Scientist: The target is the terminase small subunit, or possibly one domain of it: MKTVSHGMDVAKQRRKFIQRIVDAPDVGGLRPNPHVQYLEYLLSLFDASVAAGQPRPASEWLPWYEEEFDA

The starting antibody Fv, numbered sequentially along each chain, is: VH: EVQLVESGGGLVQPGGSLRLSCVASGLTSSSYLMSWVRQAPGKGLEWVSAINLSSGTTYYSDSVKGRFTISRDSSMNTLYLQMDSLRVEDTAVYFCARGRRFYSDSFSSLAYSIDYWGQGTLVTVSS VL: QSVVTQPPSVSAAPGQKVTISCSGGSFKIGGTAVSWYQQLPGTAPKLLIYDNNKRASGIPDRFSGSKSGTSATLDITGLQTGDEADYYCGTWDDSLNRWVFGGGTKLTVL

Backbone model:
């Protein structure tokens, strides 16, 4: 994975999403984990912003997860 | 305790079909990548198929693509392998394998390991 | 078919050390997180090592792993007769979307 430097450490920002995925509550069984599904969706938006040359920090998306799952 | 129990193996003629099941119990941590891995008599481990439980995406080895279908029923905690157009070279013990996801510092990304295996079910394809 | 190579067999006396290698040839072991599995005779595989060098829960520290360049190694010290088994390295390759296993190594404790 390649870091793009436009005043942003892309690898550091990606790690914030990955840490939340690792820390997501377990759901047991063979079910999809809805926390992980949503976090992976948000990470995909971050990756798209990097690919478009307009990287946006994790702080633009992670609050959406918190609002959706942290009542 | 975590248990993965496979069933559905047996003796079948070439061209036949079998459906394997793997019933999971005791899983309290999230599962991410469920796989079937087979082992022909006296041979090593060969990956057959996987399903990503988050996305539903399925993957197949070239040797089974188009003939085997992996699926799951999460309400029954069961993984399936539908095996069609069976060949003699499909003869093996088939293991159910649970993939746990972790952050790999050395790889700087999410990675997988198989932390639970079932005991296997034997499929014999012979005329 | 596996493109990952392991020695077919290794042996040593009780109390000694063995090293089992896992090398990738054209497959890039160096870019993956390697795990090691023990398969006792007539049983299912069991996870020993994940992420190159981290022991699975309940695995004693006489089992250790490392990775350097294009190869990985499993070291077993203080060999016991109960260590007789087949040993496999494995990794999930994100770029190929598949598990890749080594061909396996039979350990005999003499």
């Amino acid at each position: 994975m390649k870091t793009v430097s436009h005043g942003m450490d892309v690898a550091k920002q990606r790690r914030k999403f990955i840490q939340r995925i690792v820390d997501a509550p377990d759901v047991g069984g063979l079910r999809p984990n809805p926390h992980v599904q949503y976090l992976e969706y948000l990470l995909s938006l971050f990756d798209a912003s990097v690919a478009a040359g307009q990287p946006r920090p994790a702080s633009e998306w992670l609050p959406w997860y918190e609002e959706e799952f942290d009542a | 305790e975590v248990q993965l129990v496979e069933s559905g193996g047996g003796l079948v003629q070439p061209g036949g079909s079998l459906r394997l099941s793997c019933v999971a119990s005791g899983l309290t941590s999230s599962s991410y990548l469920m796989s079937w891995v087979r082992q022909a008599p006296g041979k090593g481990l060969e990956w057959v198929s996987a399903i990503n439980l988050s996305s539903g995406t399925t993957y197949y080895s070239d040797s089974v693509k188009g003939r085997f279908t992996i699926s799951r029923d999460s309400s029954m905690n069961t993984l399936y392998l539908q095996m069609d157009s069976l060949r003699v070279e499909d003869t093996a013990v088939y293991f159910c394998a649970r993939g746990r996801r972790f952050y790999s510092d050395s790889f700087s990304s999410l990675a997988y390991s198989i932390d639970y295996w079932g005991q296997g079910t034997l499929v014999t394809v012979s005329s | 078919q596996s493109v990952v190579t392991q020695p077919p067999s290794v042996s040593a006396a009780p109390g000694q050390k063995v090293t089992i290698s896992c090398s990738g040839g054209s497959f890039k072991i160096g870019g993956t997180a390697v795990s090691w599995y023990q398969q006792l005779p007539g049983t299912a595989p069991k996870l020993l090592i994940y992420d190159n060098n981290k022991r699975a829960s309940g695995i004693p520290d006489r089992f250790s792993g490392s990775k350097s360049g294009t190869s990985a190694t499993l070291d077993i010290t203080g060999l016991q007769t109960g260590d007789e088994a087949d040993y496999y390295c494995g990794t999930w390759d994100d770029s190929l979307n598949r598990w890749v296993f080594g061909g396996g190594t039979k350990l005999t404790v003499l």

All structures and binding effects here are computed estimates that await experimental confirmation.

The first step pairs heavy-chain Ser30Asp and Ser54Lys. Ser30 hydrogen-bonds to the target's Asp26, Asn33 and Val27 backbone, and Ser54's backbone to its Gln37. Is the variant predicted to retain, exceed or fall short of the binding of the incumbent, our best design so far?

Colleague: It falls short, and no reliable pose emerges, so the starting design stays. Asp30 may repel the target's Asp26, but either mutation could be responsible.

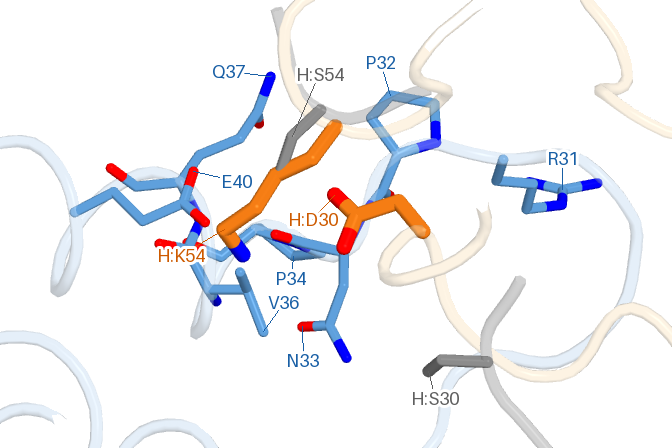
Heavy-chain Ser30Asp and Ser54Lys overlaid on the earlier pose near the target's Asn33 and Gln37, with old side chains gray, new ones orange and target residues blue. Each close-up shows one of several predicted models, with close polar atoms joined by dashes; the text follows the consensus of the predictions, so the two can differ.

Scientist: Next come heavy-chain Thr28Lys and Arg101Tyr. Thr28 grazes the target's Asp26 and Gly28, while Arg101 forms a salt bridge with its Glu40. Is predicted binding worse?

Colleague: Yes, far worse, with no dependable pose. Tyrosine cannot replace arginine's positive charge opposite Glu40, a plausible cause, though Lys28 may contribute.

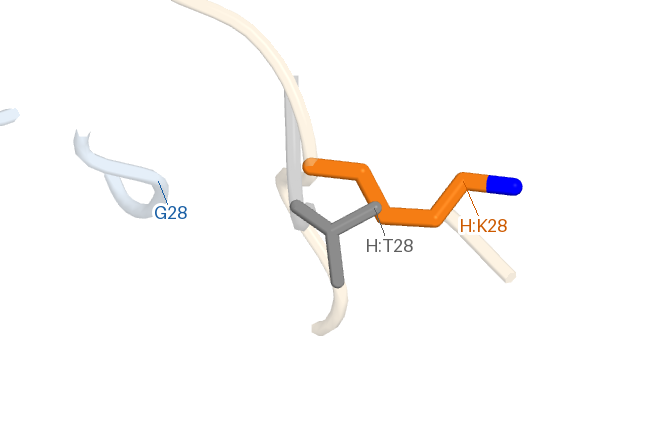
Heavy-chain Thr28Lys overlaid on the earlier pose by the target's Gly28.

Scientist: Consider heavy-chain Ser29Glu and Ser109Asp. Ser29 brushes the target's Asp26, and Ser109, in CDR-H3, has no lasting contact. Which way does predicted affinity shift?

Colleague: Upward, and both mutations enter the incumbent. Asp109 forms a salt bridge with the target's Arg14 and packs against its Ile18, while Glu29 only skims Asp26 and Val27. Pairing opposite charges on that helix is the likelier explanation, although neither mutation is tested alone.

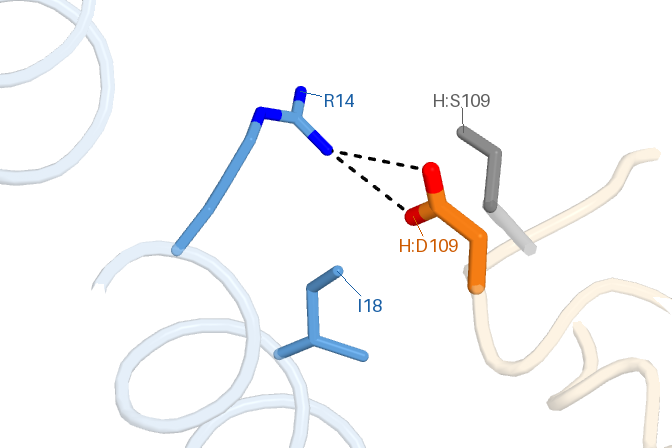
Heavy-chain Ser109Asp with the target's Arg14 and Ile18.

Scientist: Heavy-chain Glu29Phe replaces that CDR-H1 glutamate, lightly touching the target's Asp26 and Val27, with an aromatic ring. Is it predicted to bind more strongly?

Colleague: No, it appears to bind far more weakly, and its placement is uncertain. So slight a contact hardly explains this; perhaps the bulky ring disturbs the shape of CDR-H1.

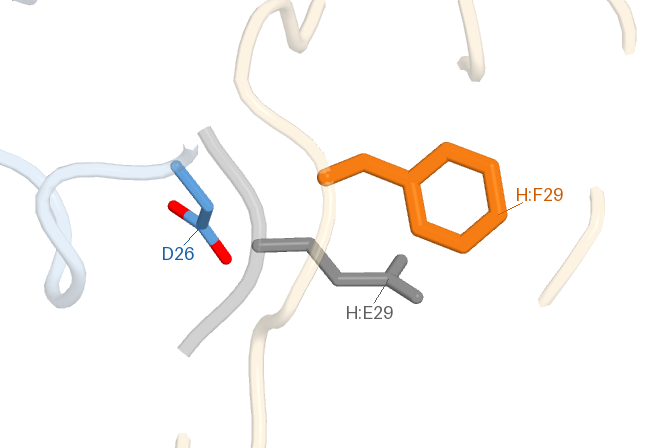
Heavy-chain Glu29Phe beside the target's Asp26.

Scientist: Now take heavy-chain Ser30Asp alone, at the serine that hydrogen-bonds to the target's Asp26, Val27 and Asn33. Say whether it raises predicted binding.

Colleague: It doesn't; it lowers it sharply and leaves no trustworthy pose. Serine's small hydroxyl can donate a hydrogen bond. Aspartate's carboxylate cannot, and it probably puts a negative charge against the target's Asp26.

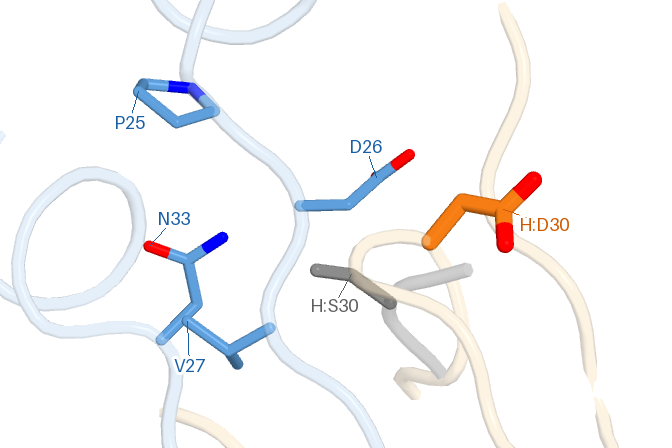
Heavy-chain Ser30Asp overlaid on the earlier pose near the target's Asp26, Val27 and Asn33.

Scientist: Heavy-chain Glu29Asn and Ser30Asn put neutral amides at both the grazing position and the hydrogen-bonding one. How does predicted binding compare with the incumbent's?

Colleague: It falls short. Asn29 packs against the target's Asp26 and bonds to it through its backbone, but Asn30 holds no stable contact, and heavy-chain Leu27 loses its backbone bond to the target's Gly29. Position 30 may need serine's small size as well as its polarity, though the paired change leaves that open.

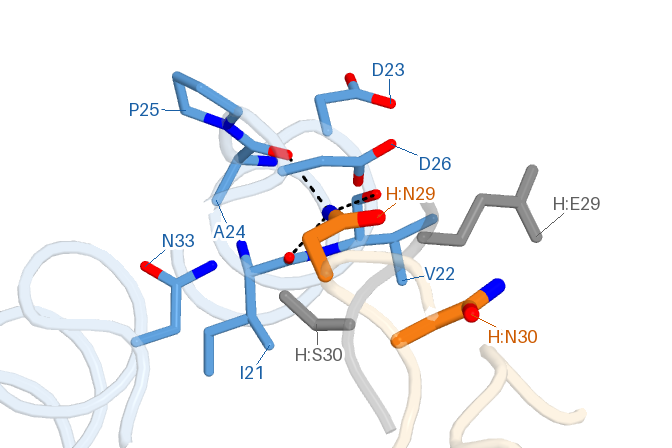
Heavy-chain Glu29Asn and Ser30Asn near the target's Asp26 and Asn33, with the old binder overlaid on the new pose.

Scientist: Heavy-chain Asn52Lys changes a CDR-H2 residue with no persistent target contact. Is the variant expected to bind worse?

Colleague: Yes, worse. Lys52 finds no partner either. Heavy-chain Ser54 gains a hydrogen bond to the target's Glu40, but Ser30 loses its bond to the target's Val27, and Leu110 its packing against Ile21. The longer side chain may shift the fit indirectly.

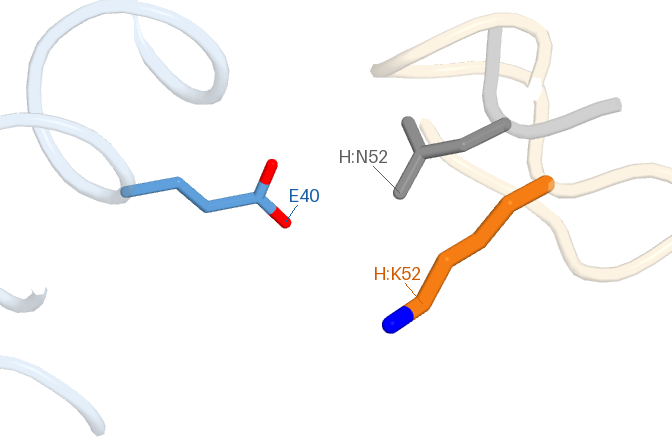
Heavy-chain Asn52Lys near the target's Glu40.

Scientist: The next step combines heavy-chain Ser54Asn and Ser108Gln with light-chain Lys28Asn. Ser54 packs against the target's Gln37 and bonds to it through its backbone, Ser108 just reaches its Arg15, and Lys28 has no regular contact. Which direction does affinity take?

Colleague: Upward; affinity likely rises, and all three are carried forward. Asn54 keeps the Gln37 contacts and adds a hydrogen bond to the target's Asn33 backbone, while Gln108 hydrogen-bonds to its Arg15. Light-chain Asn28 still makes no firm contact. The amides plausibly reach partners that serine cannot, but the credit can't be divided.

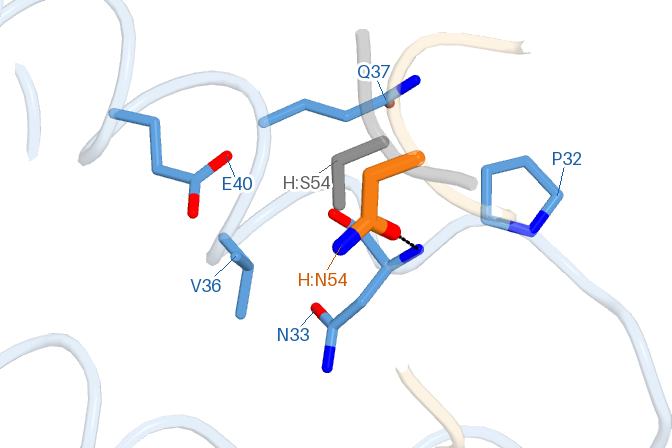
Heavy-chain Ser54Asn with the target's Asn33 and Gln37.

Scientist: Heavy-chain Glu29Phe returns on this incumbent, where Glu29 still only skims the target's Asp26 and Val27. Is stronger binding predicted?

Colleague: No, it again appears far weaker, without a convincing pose. The gains elsewhere don't rescue it, which suggests a local problem with the ring.

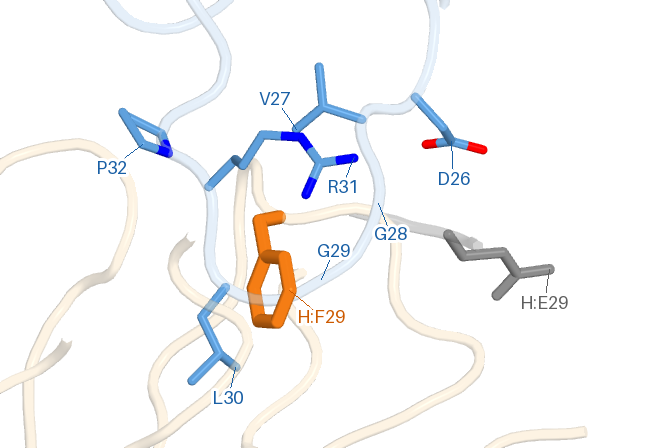
Heavy-chain Glu29Phe overlaid on the earlier pose along the target's Asp26 to Pro32.

Scientist: Take heavy-chain Glu29Ser, Asn54Ser and Gln108Gly together. Glu29 brushes the target's loop, Asn54 bonds to its Asn33 and Gln37, and Gln108 to its Arg15. Does this raise modelled binding?

Colleague: It doesn't; it lowers it greatly. Ser29 picks up bonds to the target's Ala24 and Asp26, but Ser54 loses Asn33, Gly108 loses Arg15, and heavy-chain Leu27 lets go of the target's Gly29. Those scattered losses probably outweigh the new bonds.

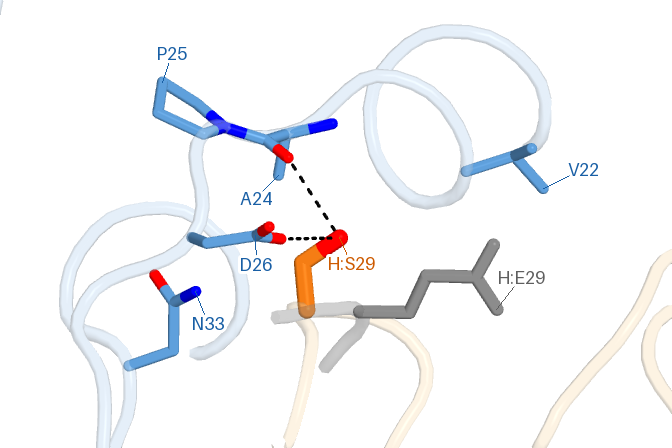
Heavy-chain Glu29Ser near the target's Ala24 and Asp26, with the old binder overlaid on the new pose.

Scientist: Then come heavy-chain Asn54Lys and Phe102Leu. Asn54 engages the target's Asn33 and Gln37, whereas Phe102 has no consistent contact. Does predicted binding match, exceed or fall short of the incumbent's?

Colleague: It falls far short, and the pose is unresolved. Both variants carrying Lys54 fare badly, so a long, charged side chain may not suit this site, but each includes another mutation.

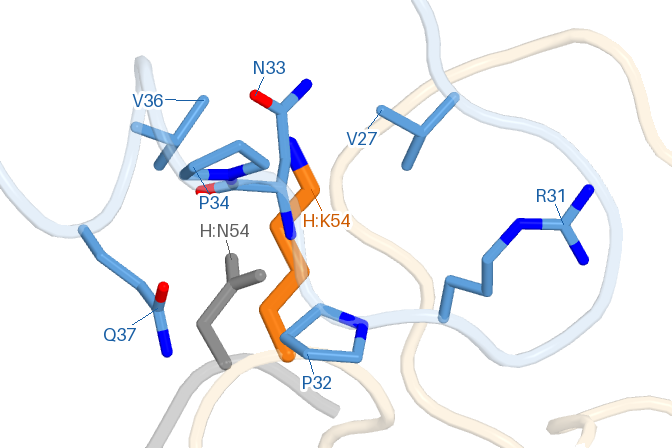
Heavy-chain Asn54Lys overlaid on the earlier pose near the target's Asn33 and Gln37.

Scientist: Heavy-chain Phe107Leu shrinks a CDR-H3 residue that makes no sustained target contact. Is predicted binding worse?

Colleague: No, they're comparable, and the incumbent stays. Leu107 doesn't engage the target either, so the ring seems dispensable. In the heavy-chain framework, Ser74 and Asn77 take over from Met76 in contacting the target's Leu30 and Arg31.

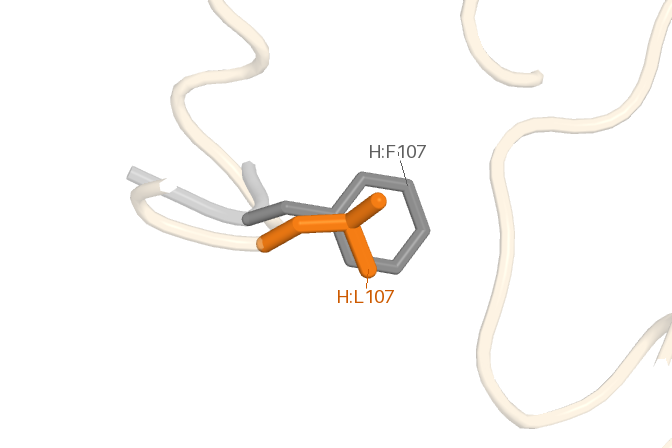
Heavy-chain Phe107Leu, with no target residue close enough to draw.

Scientist: Heavy-chain Ala111Val enlarges another CDR-H3 residue lacking a stable contact. Which way does affinity move?

Colleague: Upward; affinity likely rises, and Val111 joins the incumbent. The contacts don't explain why: Val111 stays clear of the target, and the same framework exchange occurs with Phe107Leu without benefit. The branched side chain might steady CDR-H3.

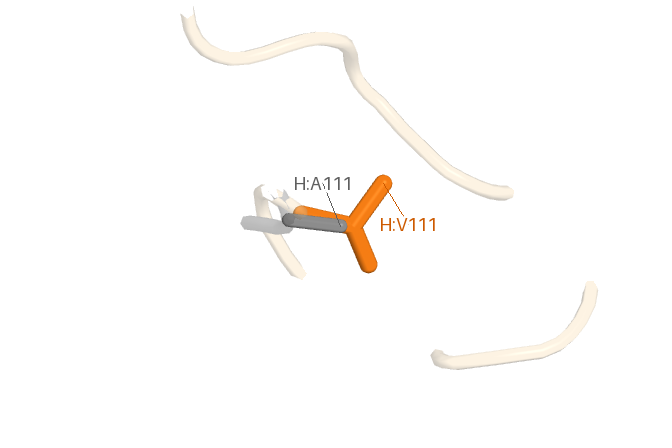
Heavy-chain Ala111Val, with no target residue near enough to show.

Scientist: Now heavy-chain Leu27Ile. Leu27 packs against the target's Gly29, and their backbones share a hydrogen bond. Is the variant predicted to bind more strongly?

Colleague: No, it appears comparable, so Leu27 stays. Ile27 keeps the packing without the hydrogen bond, suggesting that a similar aliphatic side chain is enough here.

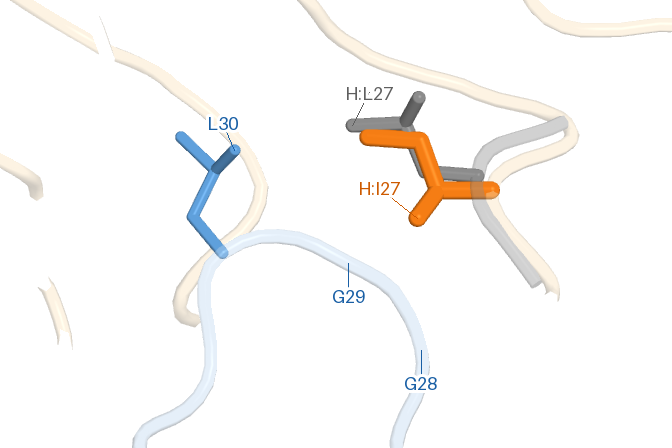
Heavy-chain Leu27Ile with the target's Gly28, Gly29 and Leu30.

Scientist: Consider heavy-chain Leu27Gln, Thr28Asn and Leu53Pro. Leu27 rests on the target's Gly29, Thr28 grazes its Asp26 to Gly28, and Leu53 packs against its Leu30. Say whether they raise predicted binding.

Colleague: They don't; they lower it steeply, with no credible pose. Losing both leucines probably strips hydrophobic support from the target's loop, and proline may distort CDR-H2, but no single cause is isolated.

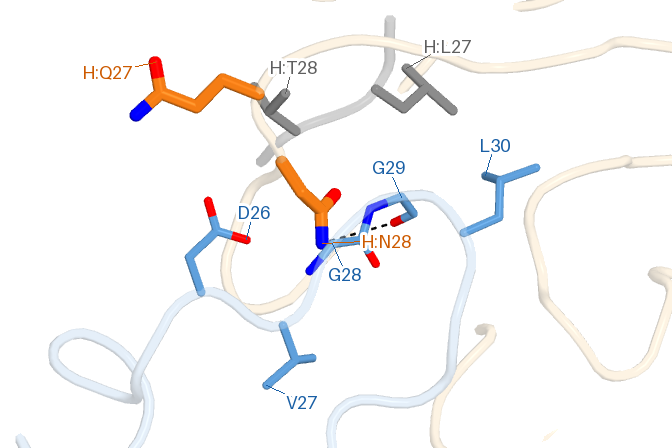
Heavy-chain Leu27Gln and Thr28Asn along the target's Asp26 to Leu30.

Scientist: What about heavy-chain Leu27Phe, Glu29Tyr and Leu53Gly? The leucines contact the target's Gly29 and Leu30, and Glu29 skims its Asp26 and Val27. Does predicted binding hold, rise or fall short?

Colleague: It falls far short, again with no settled pose. Tyr29 echoes the trouble with Phe29, Phe27 may crowd the loop, and Gly53 has no side chain to offer the target's Leu30. Any of these could contribute.

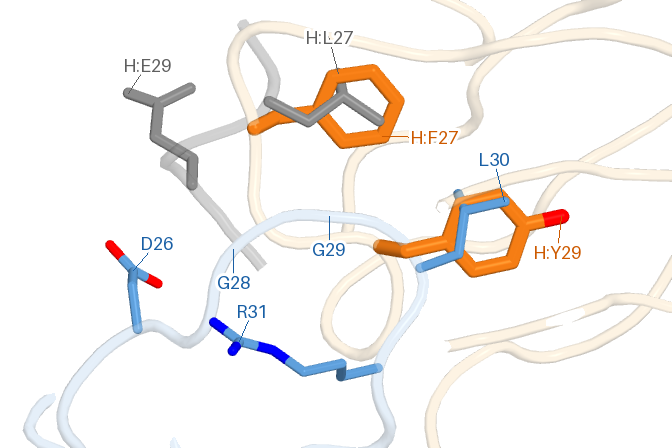
Heavy-chain Leu27Phe and Glu29Tyr overlaid on the earlier pose near the target's Asp26, Gly29 and Leu30.

Scientist: Heavy-chain Tyr103Leu changes a residue that hydrogen-bonds to the target's Arg15 and packs against its Ile18 and Val22. Is the variant expected to bind worse?

Colleague: No, they're comparable, and Tyr103 stays. Leu103 keeps only the Val22 packing. Hydrophobic contact may suffice here, perhaps because heavy-chain Gln108 also engages the target's Arg15.

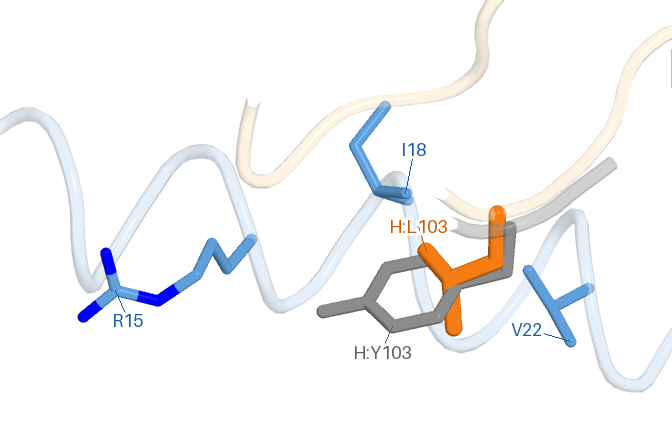
Heavy-chain Tyr103Leu with the target's Arg15, Ile18 and Val22.

Scientist: Which design is best overall?

Colleague: The one carrying heavy-chain Ser29Glu, Ser54Asn, Ser108Gln, Ser109Asp and Ala111Val, plus light-chain Lys28Asn. It has a confidently modelled interface and is predicted to bind far better than the start: VH: EVQLVESGGGLVQPGGSLRLSCVASGLTESSYLMSWVRQAPGKGLEWVSAINLNSGTTYYSDSVKGRFTISRDSSMNTLYLQMDSLRVEDTAVYFCARGRRFYSDSFQDLVYSIDYWGQGTLVTVSS VL: QSVVTQPPSVSAAPGQKVTISCSGGSFNIGGTAVSWYQQLPGTAPKLLIYDNNKRASGIPDRFSGSKSGTSATLDITGLQTGDEADYYCGTWDDSLNRWVFGGGTKLTVL

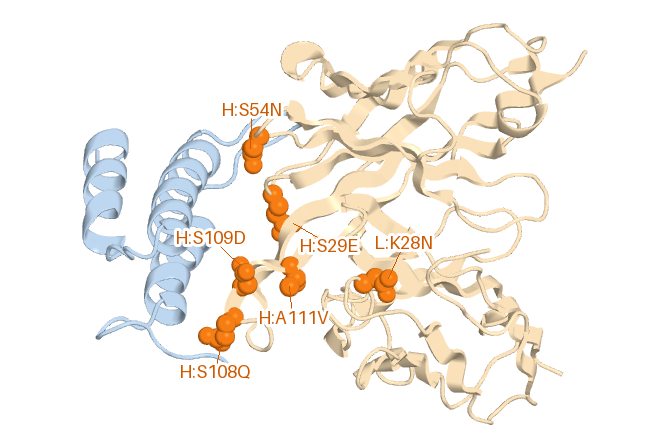
The final complex, with the target pale blue, the binder pale orange and side chains that differ from the start as orange spheres.

Scientist: So what does this target want from a binder?

Colleague: The predictions favor an interface carried by the heavy chain. The target's loop wants a small hydroxyl, Ser30, beside its Asp26, Val27 and Asn33. Its Gly29 takes leucine or isoleucine at heavy-chain position 27, and its Leu30 takes nonpolar packing from heavy-chain Ala24, Met34 and Leu53.

Along the target's helices, the favored design pairs opposite charges, heavy-chain Asp109 with Arg14 and Arg101 with Glu40. It places amides for hydrogen bonding, Gln108 at the target's Arg15 and Asn54 at its Asn33 and Gln37, though these gains come only in combination. The target's Ile18, Ile21 and Val22 take hydrophobic cover from heavy-chain Leu110 and tyrosine or leucine at 103, and valine at 111 helps without touching.

In the heavy chain, the predictions argue most directly against aspartate at 30, phenylalanine at 29 and lysine at 52. From combined mutations only, they also caution against lysine at 54 and against giving up Arg101 or Leu53.